Researcher: The target is general odorant-binding protein 56h-like from Anastrepha: MRLLQRHHVINSAELVLLLAKSAIIDAATLEMLNNCREENNVSEKELGQYMANKLDAADSTHNFKCFVKCTIEKFGFYKNNMLDEVLATKFIMDNAKDKQSNVESVKDVIKKCNQMKGADACDTASQIVSCFVKAELKVFQ

The starting nanobody, numbered sequentially along its chain, is: QVQLVESGGGLVQAEGSLRLSCLVSGDDFDYNFLGWYRQAPGKQREFVARIFPSGYTVYADSVRGRFTISKDNSKKTLYLQMGSLQPEDTAVYYCRLFLLGDYWGQGTQVTVSS

Computed backbone of the complex, before any changes:
């Protein structure tokens, strides 16, 4: 069963849920997700459990953290161990069109999240994504 | 305003090659999904290939190994190199730019004769 409507994005919470929305609507995104899942030894069942339980990627297994890193890199949201500030800002502002979001405060959140460091590259990506997802929700409140 | 204009279609013999181009005017070429779709007579439009902002590519099974999608960000142009063409590849080919918006070209006819 599809979780969300086409292109209903970031305001619905989690990166995995966002990717699943894209993937459910679009076969190309499903293939990318499946390739990342196989590359990082994440079973379909494990992915389903994270989506069903809305678990924070930062609190997940190492394999799942690497799966998240793989997906956001292939999308283009993440490069050189950082969120792409331009794409991430545009994505938030596009989804906040009818809301009172401020471009500068969004950029500041992304810059802040990009300062996070974890135990390794996969953990770093998960901490940055968790920071971004949590901060994005606060910006729209 | 984003506009997409396809070119490069035409008549080609089976096993031949064509290169389609899609010129994008307007903003956000670098930051959107770019893809090719096709519609054969009497059929629904179907996915052919996509290139993500990262450069990662995905292909429909029917064209994998024969078609190559690419882009040139400086020229704001999306390409589809089509090789080993078969009569089943006959269709109107459309380019699409989406993620931050959703835009389609008008299409270009590709006809593969046996």
């Amino acid at each position: 069963m599809r979780l969300l409507q086409r292109h209903h994005v970031i305001n619905s919470a989690e990166l995995v849920l966002l990717l699943a929305k894209s993937a459910i609507i679009d076969a190309a995104t499903l293939e990318m997700l499946n390739n990342c899942r196989e590359e990082n030894n994440v079973s379909e069942k494990e992915l389903g459990q994270y989506m069903a339980n809305k678990l924070d990627a930062a609190d997940s297994t190492h394999n799942f953290k690497c799966f998240v890193k793989c997906t956001i890199e292939k999308f283009g949201f993440y490069k050189n161990n950082m969120l792409d500030e331009v794409l991430a800002t545009k994505f938030i502002m596009d989804n906040a069109k009818d809301k009172q979001s401020n471009v500068e405060s969004v950029k500041d959140v992304i810059k802040k999240c990009n300062q996070m460091k974890g135990a390794d590259a996969c953990d770093t990506a998960s901490q940055i994504v968790s920071c971004f997802v949590k901060a994005e929700l606060k910006v729209f409140q | 305003q984003v506009q997409l204009v396809e070119s490069g279609g035409g008549l080609v013999q089976a096993e031949g090659s064509l290169r389609l181009s899609c010129l994008v005017s307007g903003d956000d070429f670098d930051y959107n999904f770019l893809g090719w779709y096709r519609q054969a007579p009497g059929k629904q439009r179907e996915f052919v290939a996509r290139i993500f902002p990262s450069g990662y590519t995905v292909y429909a099974d029917s064209v994998r190994g024969r078609f190559t999608i690419s882009k040139d960000n400086s020229k704001k142009t999306l390409y589809l190199q089509m090789g080993s063409l078969q009569p089943e590849d006959t269709a109107v080919y459309y380019c699409r730019l989406f993620l931050l918006g959703d835009y389609w070209g008008q299409g270009t006819q590709v006809t593969v004769s046996s």

Modeller: All structures and binding outcomes here come from computer prediction, not measurement.

Researcher: Is S54->D, in the nanobody's CDR2, likely to hurt the interaction?

Modeller: Yes, it is predicted to hurt badly. The serine rests against the target's K74 and hydrogen bonds to its backbone. With aspartate, no reliable binding arrangement emerges. A nearby lysine might seem to invite an acid, but a carboxylate cannot donate a hydrogen bond as a hydroxyl can, and it needs more room.

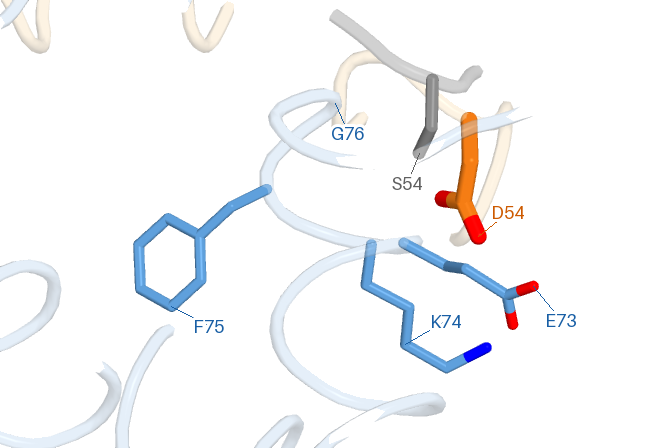
S54->D beside target residues E73 to G76, with the old side chain gray, the new one orange and the target blue. Here and below, any dashes link polar atoms that lie close in one sampled model; the description keeps to bonds found in a majority of the models.

Researcher: I only want variants that improve binding. Does L99->F in CDR3 qualify?

Modeller: It doesn't; predicted binding drops sharply. Leucine lies against the target's F91, while phenylalanine reaches S22 and F77 as well. The added contacts don't explain the loss, so touching more of the target is evidently not enough.

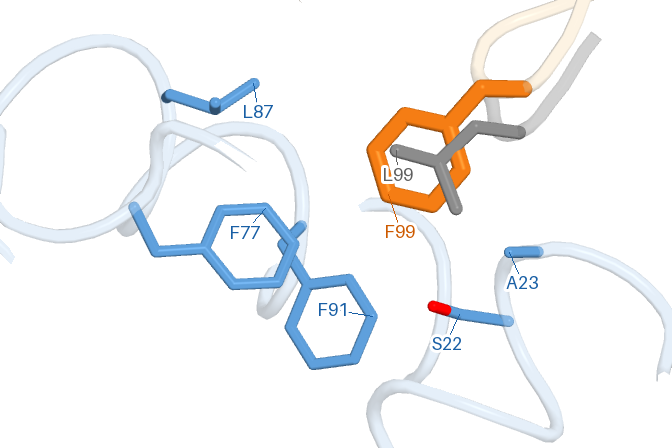
L99->F with target residues S22, A23, F77, L87 and F91.

Researcher: Would P53->N in CDR2 be worth keeping?

Modeller: No, modelled binding declines steeply, and the complex becomes uncertain. Proline only grazes the target's F75 and G76, so its value may lie in holding the loop's shape, which the more flexible asparagine could relax.

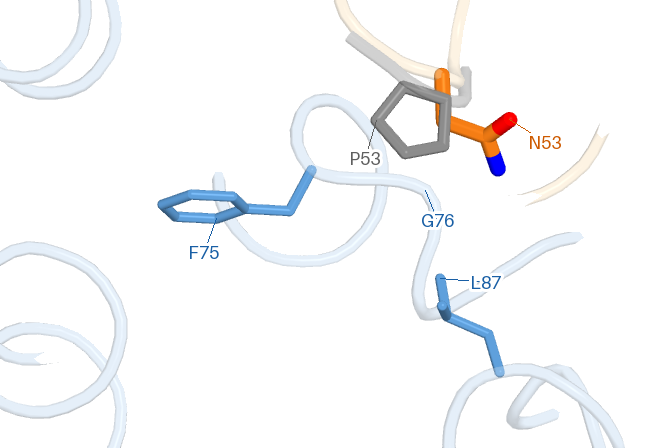
P53->N near target residues F75, G76 and L87.

Researcher: Is binding worse or better with S54->N?

Modeller: Much worse, by prediction. Asparagine is neutral and can donate a hydrogen bond, yet serine's fit against the target's K74 gives way to no dependable placement. That suggests size or geometry matters here, beyond charge.

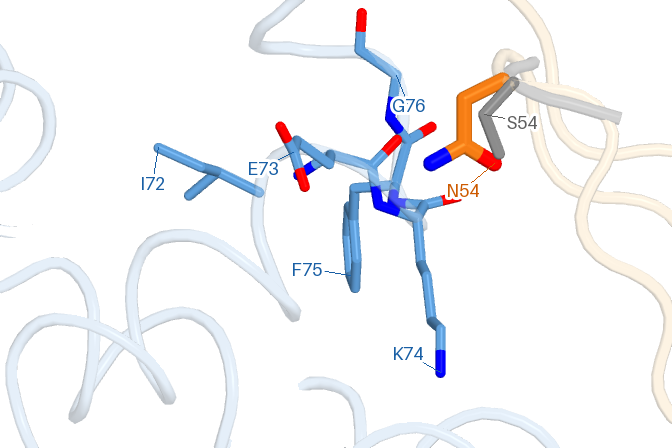
S54->N laid onto the earlier design's pose, with target residues I72 to G76.

Researcher: Can the S54->R variant out-bind the running best?

Modeller: No, it is expected to fall far short, again without a trustworthy pose. Arginine is probably too long for serine's close approach to the target backbone, and it brings positive charge near the target's K74.

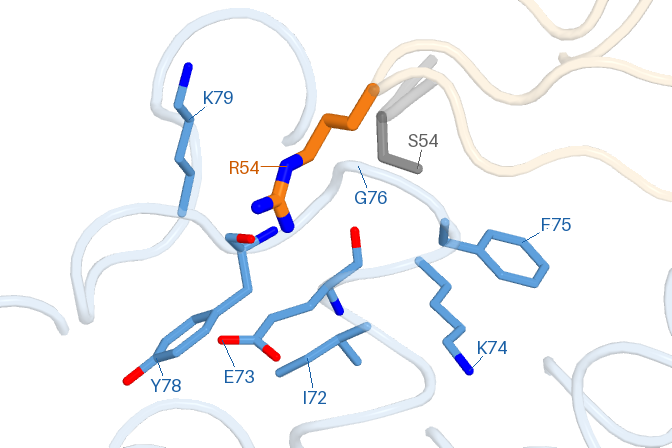
S54->R laid onto the earlier design's pose, with target residues I72 to G76, Y78 and K79.

Researcher: Is Y56->W, also in CDR2, likely to weaken the interaction?

Modeller: Yes, the predicted damage is large. Tyrosine's ring sits against the target's M32 and K74, and the residue hydrogen bonds to N35. Tryptophan leaves the docking uncertain. It stays aromatic, but its wider ring and missing hydroxyl plausibly spoil that combination.

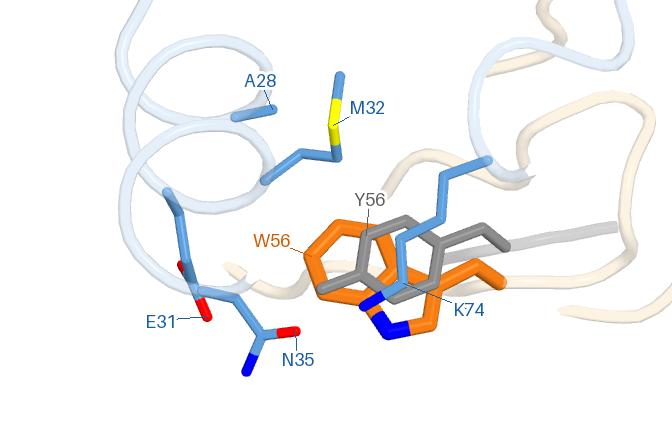
Y56->W among target residues A28, E31, M32, N35 and K74.

Researcher: Does L100->G in CDR3 count as an improvement?

Modeller: It doesn't; computed binding is about flat. Leucine contacts the target's K90, F91 and D94, whereas glycine just brushes D94. Meanwhile the nanobody's F98 picks up the target's I24, which may offset the loss. The starting design remains the running best.

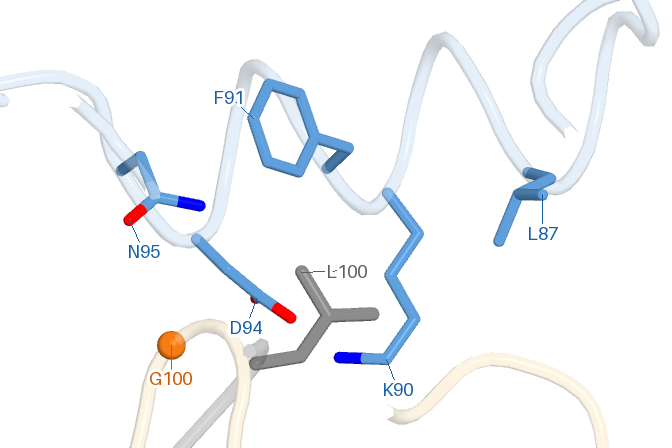
L100->G with target residues L87, K90, F91, D94 and N95.

Researcher: If S54->L were adopted, would it be worth keeping?

Modeller: No, predicted binding falls a long way, with no credible complex. Leucine's side chain cannot reproduce serine's hydrogen bond to the target's K74 backbone. Acidic, neutral polar, basic and greasy replacements all fare alike, and all are larger than serine, which points to a tight spot.

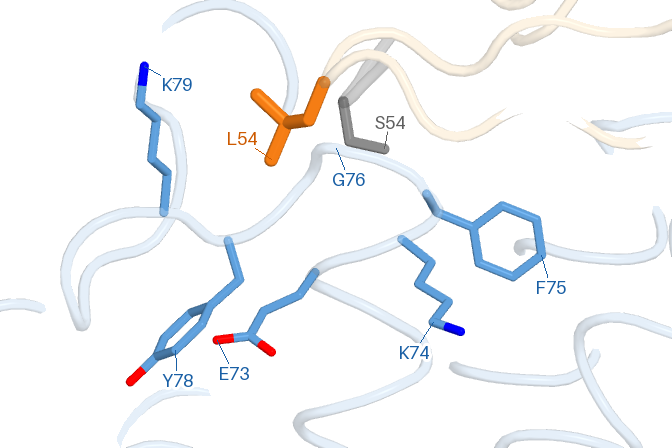
S54->L beside target residues E73 to G76, Y78 and K79.

Researcher: Does F33->I in CDR1 make binding worse or better?

Modeller: Better, in the prediction, so it enters the running best. Phenylalanine contacts only the target's F75; isoleucine keeps that and adds A23. The nanobody's R50 also gains a hydrogen bond to the A23 backbone, and its F98 settles against A23. The smaller hydrophobic side chain may let this part of the target sit closer.

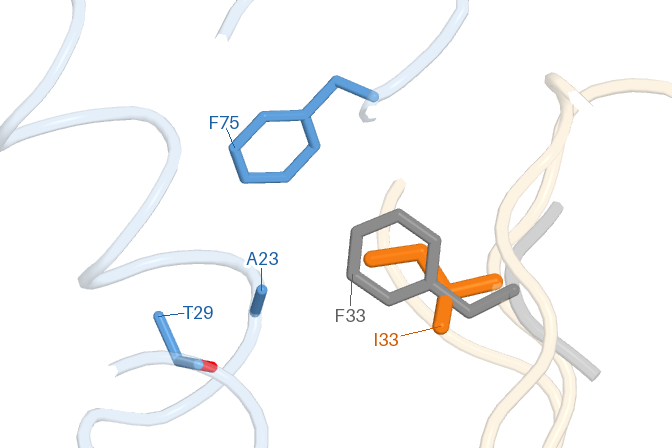
F33->I with target residues A23, T29 and F75.

Researcher: Can adding D28->E in CDR1 beat the running best?

Modeller: No, it trails far behind in modelled binding. Aspartate both nestles against the target's K90 and forms a salt bridge with it; glutamate keeps only the bridge. The nanobody's I33 also loses the target's F75, and R50 loses its bond to the A23 backbone. One extra methylene may be enough to shift the binder.

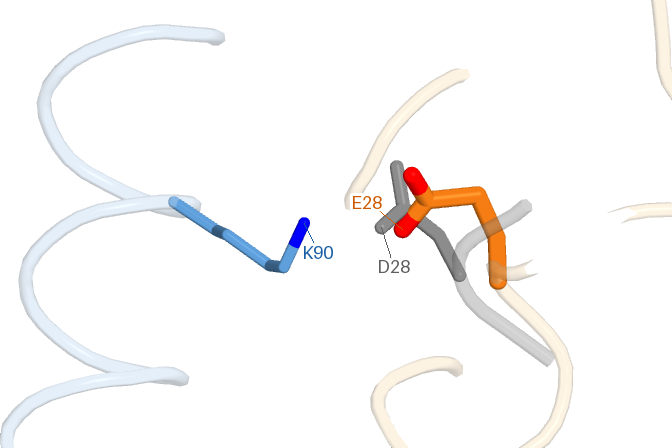
D28->E beside the target's K90.

Researcher: Is L100->Y likely to hurt the interaction?

Modeller: Yes, a heavy loss is predicted. In the running best, leucine lies on the target's K90 and F91; tyrosine lies on L87 and K90 instead. The nanobody's Y31 loses K90, its P53 trades L87 for F75, and R50's bond to the A23 backbone disappears. Given that glycine is tolerated in the starting design, I suspect the bulky ring crowds its neighbours.

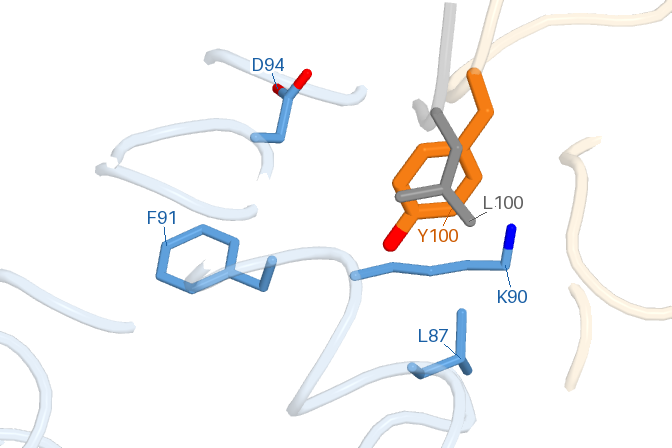
L100->Y with target residues L87, K90, F91 and D94.

Researcher: Does R96->K in CDR3 qualify as a gain?

Modeller: It doesn't; expected binding goes down markedly. Arginine only skims the target's I24, and lysine makes no lasting contact. Yet the nanobody's R50 loses its bond to the target's A23, and L100 comes away from F91. Arginine may support the binding loops in a way that lysine, despite the same charge, cannot.

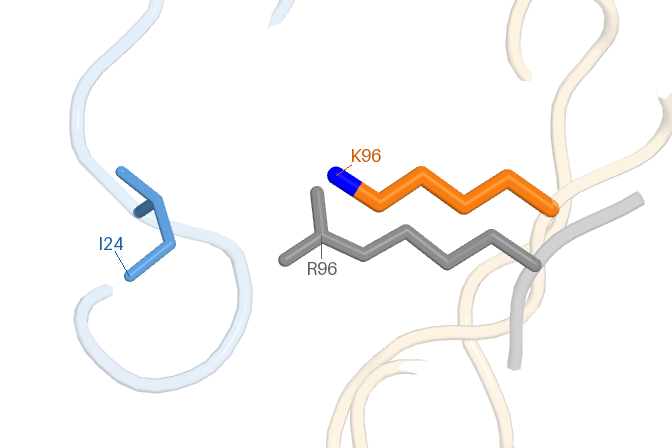
R96->K near the target's I24.

Researcher: With I33 in place, would L99->F be worth keeping?

Modeller: Yes, predicted binding improves, and the running best now carries both changes. Where leucine meets only the target's F91, the ring meets L19, S22, A23, L87 and F91, a largely nonpolar patch. The same change is strongly unfavorable alongside the nanobody's original F33, so removing that ring probably lets this one seat differently.

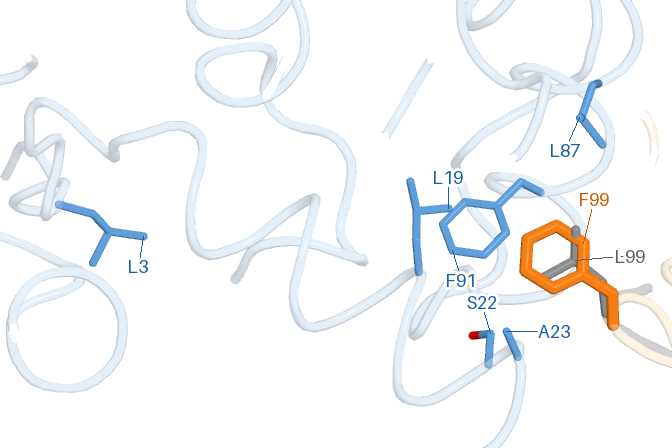
L99->F among target residues L3, L19, S22, A23, L87 and F91.

Researcher: Is binding worse or better with Y31->L in CDR1?

Modeller: Worse, as modelled. Leucine touches the same target residues as tyrosine: V86, L87 and K90. The nanobody's P53 even gains contact with the target's F75, and S54 forms a backbone-to-backbone hydrogen bond with it. These contacts don't account for the decline, though a broad ring may cover that surface better.

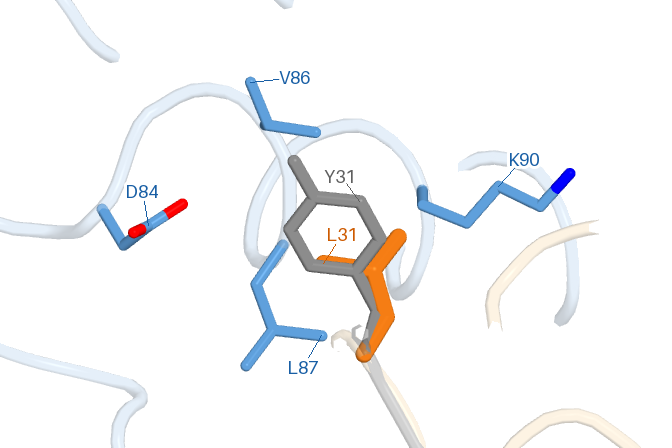
Y31->L with target residues D84, V86, L87 and K90.

Researcher: Can S54->D, made alongside I33 and F99, out-bind the running best?

Modeller: No, the prediction puts it far below. Serine still touches the target's K74 and bonds to its backbone, while aspartate again yields no convincing pose. The changes elsewhere do not seem to loosen this position.

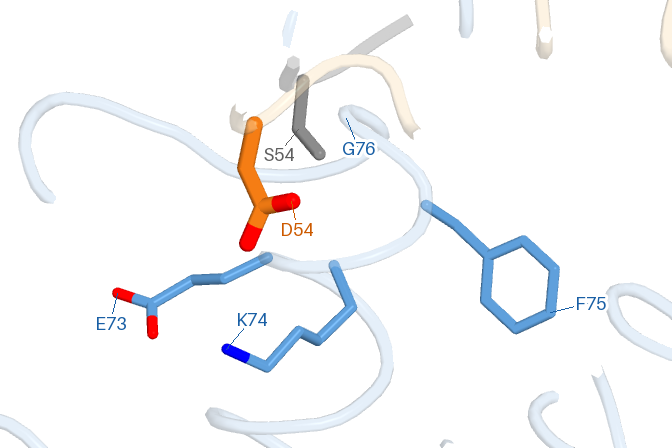
S54->D beside target residues E73 to G76.

Researcher: Which design is best overall?

Modeller: F33->I/L99->F, which is predicted to bind far better than the start, with a confidently modelled interface. Its sequence is: QVQLVESGGGLVQAEGSLRLSCLVSGDDFDYNILGWYRQAPGKQREFVARIFPSGYTVYADSVRGRFTISKDNSKKTLYLQMGSLQPEDTAVYYCRLFFLGDYWGQGTQVTVSS

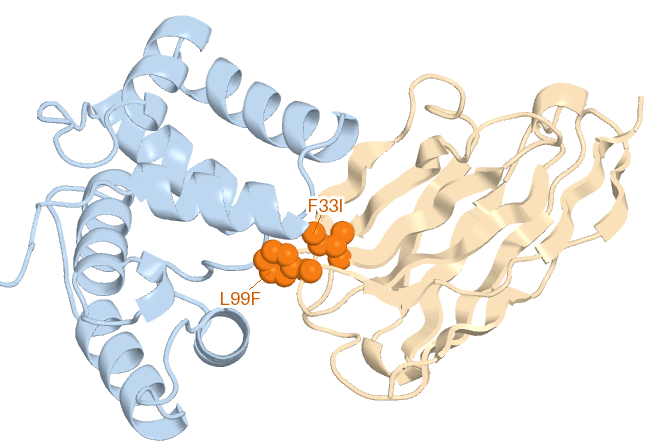
The whole final complex, with the target pale blue, the nanobody pale orange and the changed side chains as orange spheres.

Researcher: What does this target want from a binder?

Modeller: The predictions favor hydrophobic side chains of well-matched size around the target's A23 and F91: isoleucine at nanobody position 33 and, given that, phenylalanine at 99, with F98 against the target's A23 and I24. Along the target's V86, L87 and K90, they prefer tyrosine to leucine at nanobody position 31, and the short acid D28 for the salt bridge to K90.

In CDR2 they favor the rigid P53, the small S54 at the target's K74 backbone, and Y56 for both packing and a hydrogen bond to the target's N35. The nanobody's F47, F52 and V58 cover the target's A28, E31, M32 and F75, while its R50 and R64 pair with the target's D26 and E31, though no trial varies those five positions.

They argue against enlarging nanobody position 54, tryptophan at 56, tyrosine at 100, and phenylalanine at both 33 and 99. Even the mild-looking D28->E and R96->K are predicted to be costly, so matching charge is no substitute for matching shape.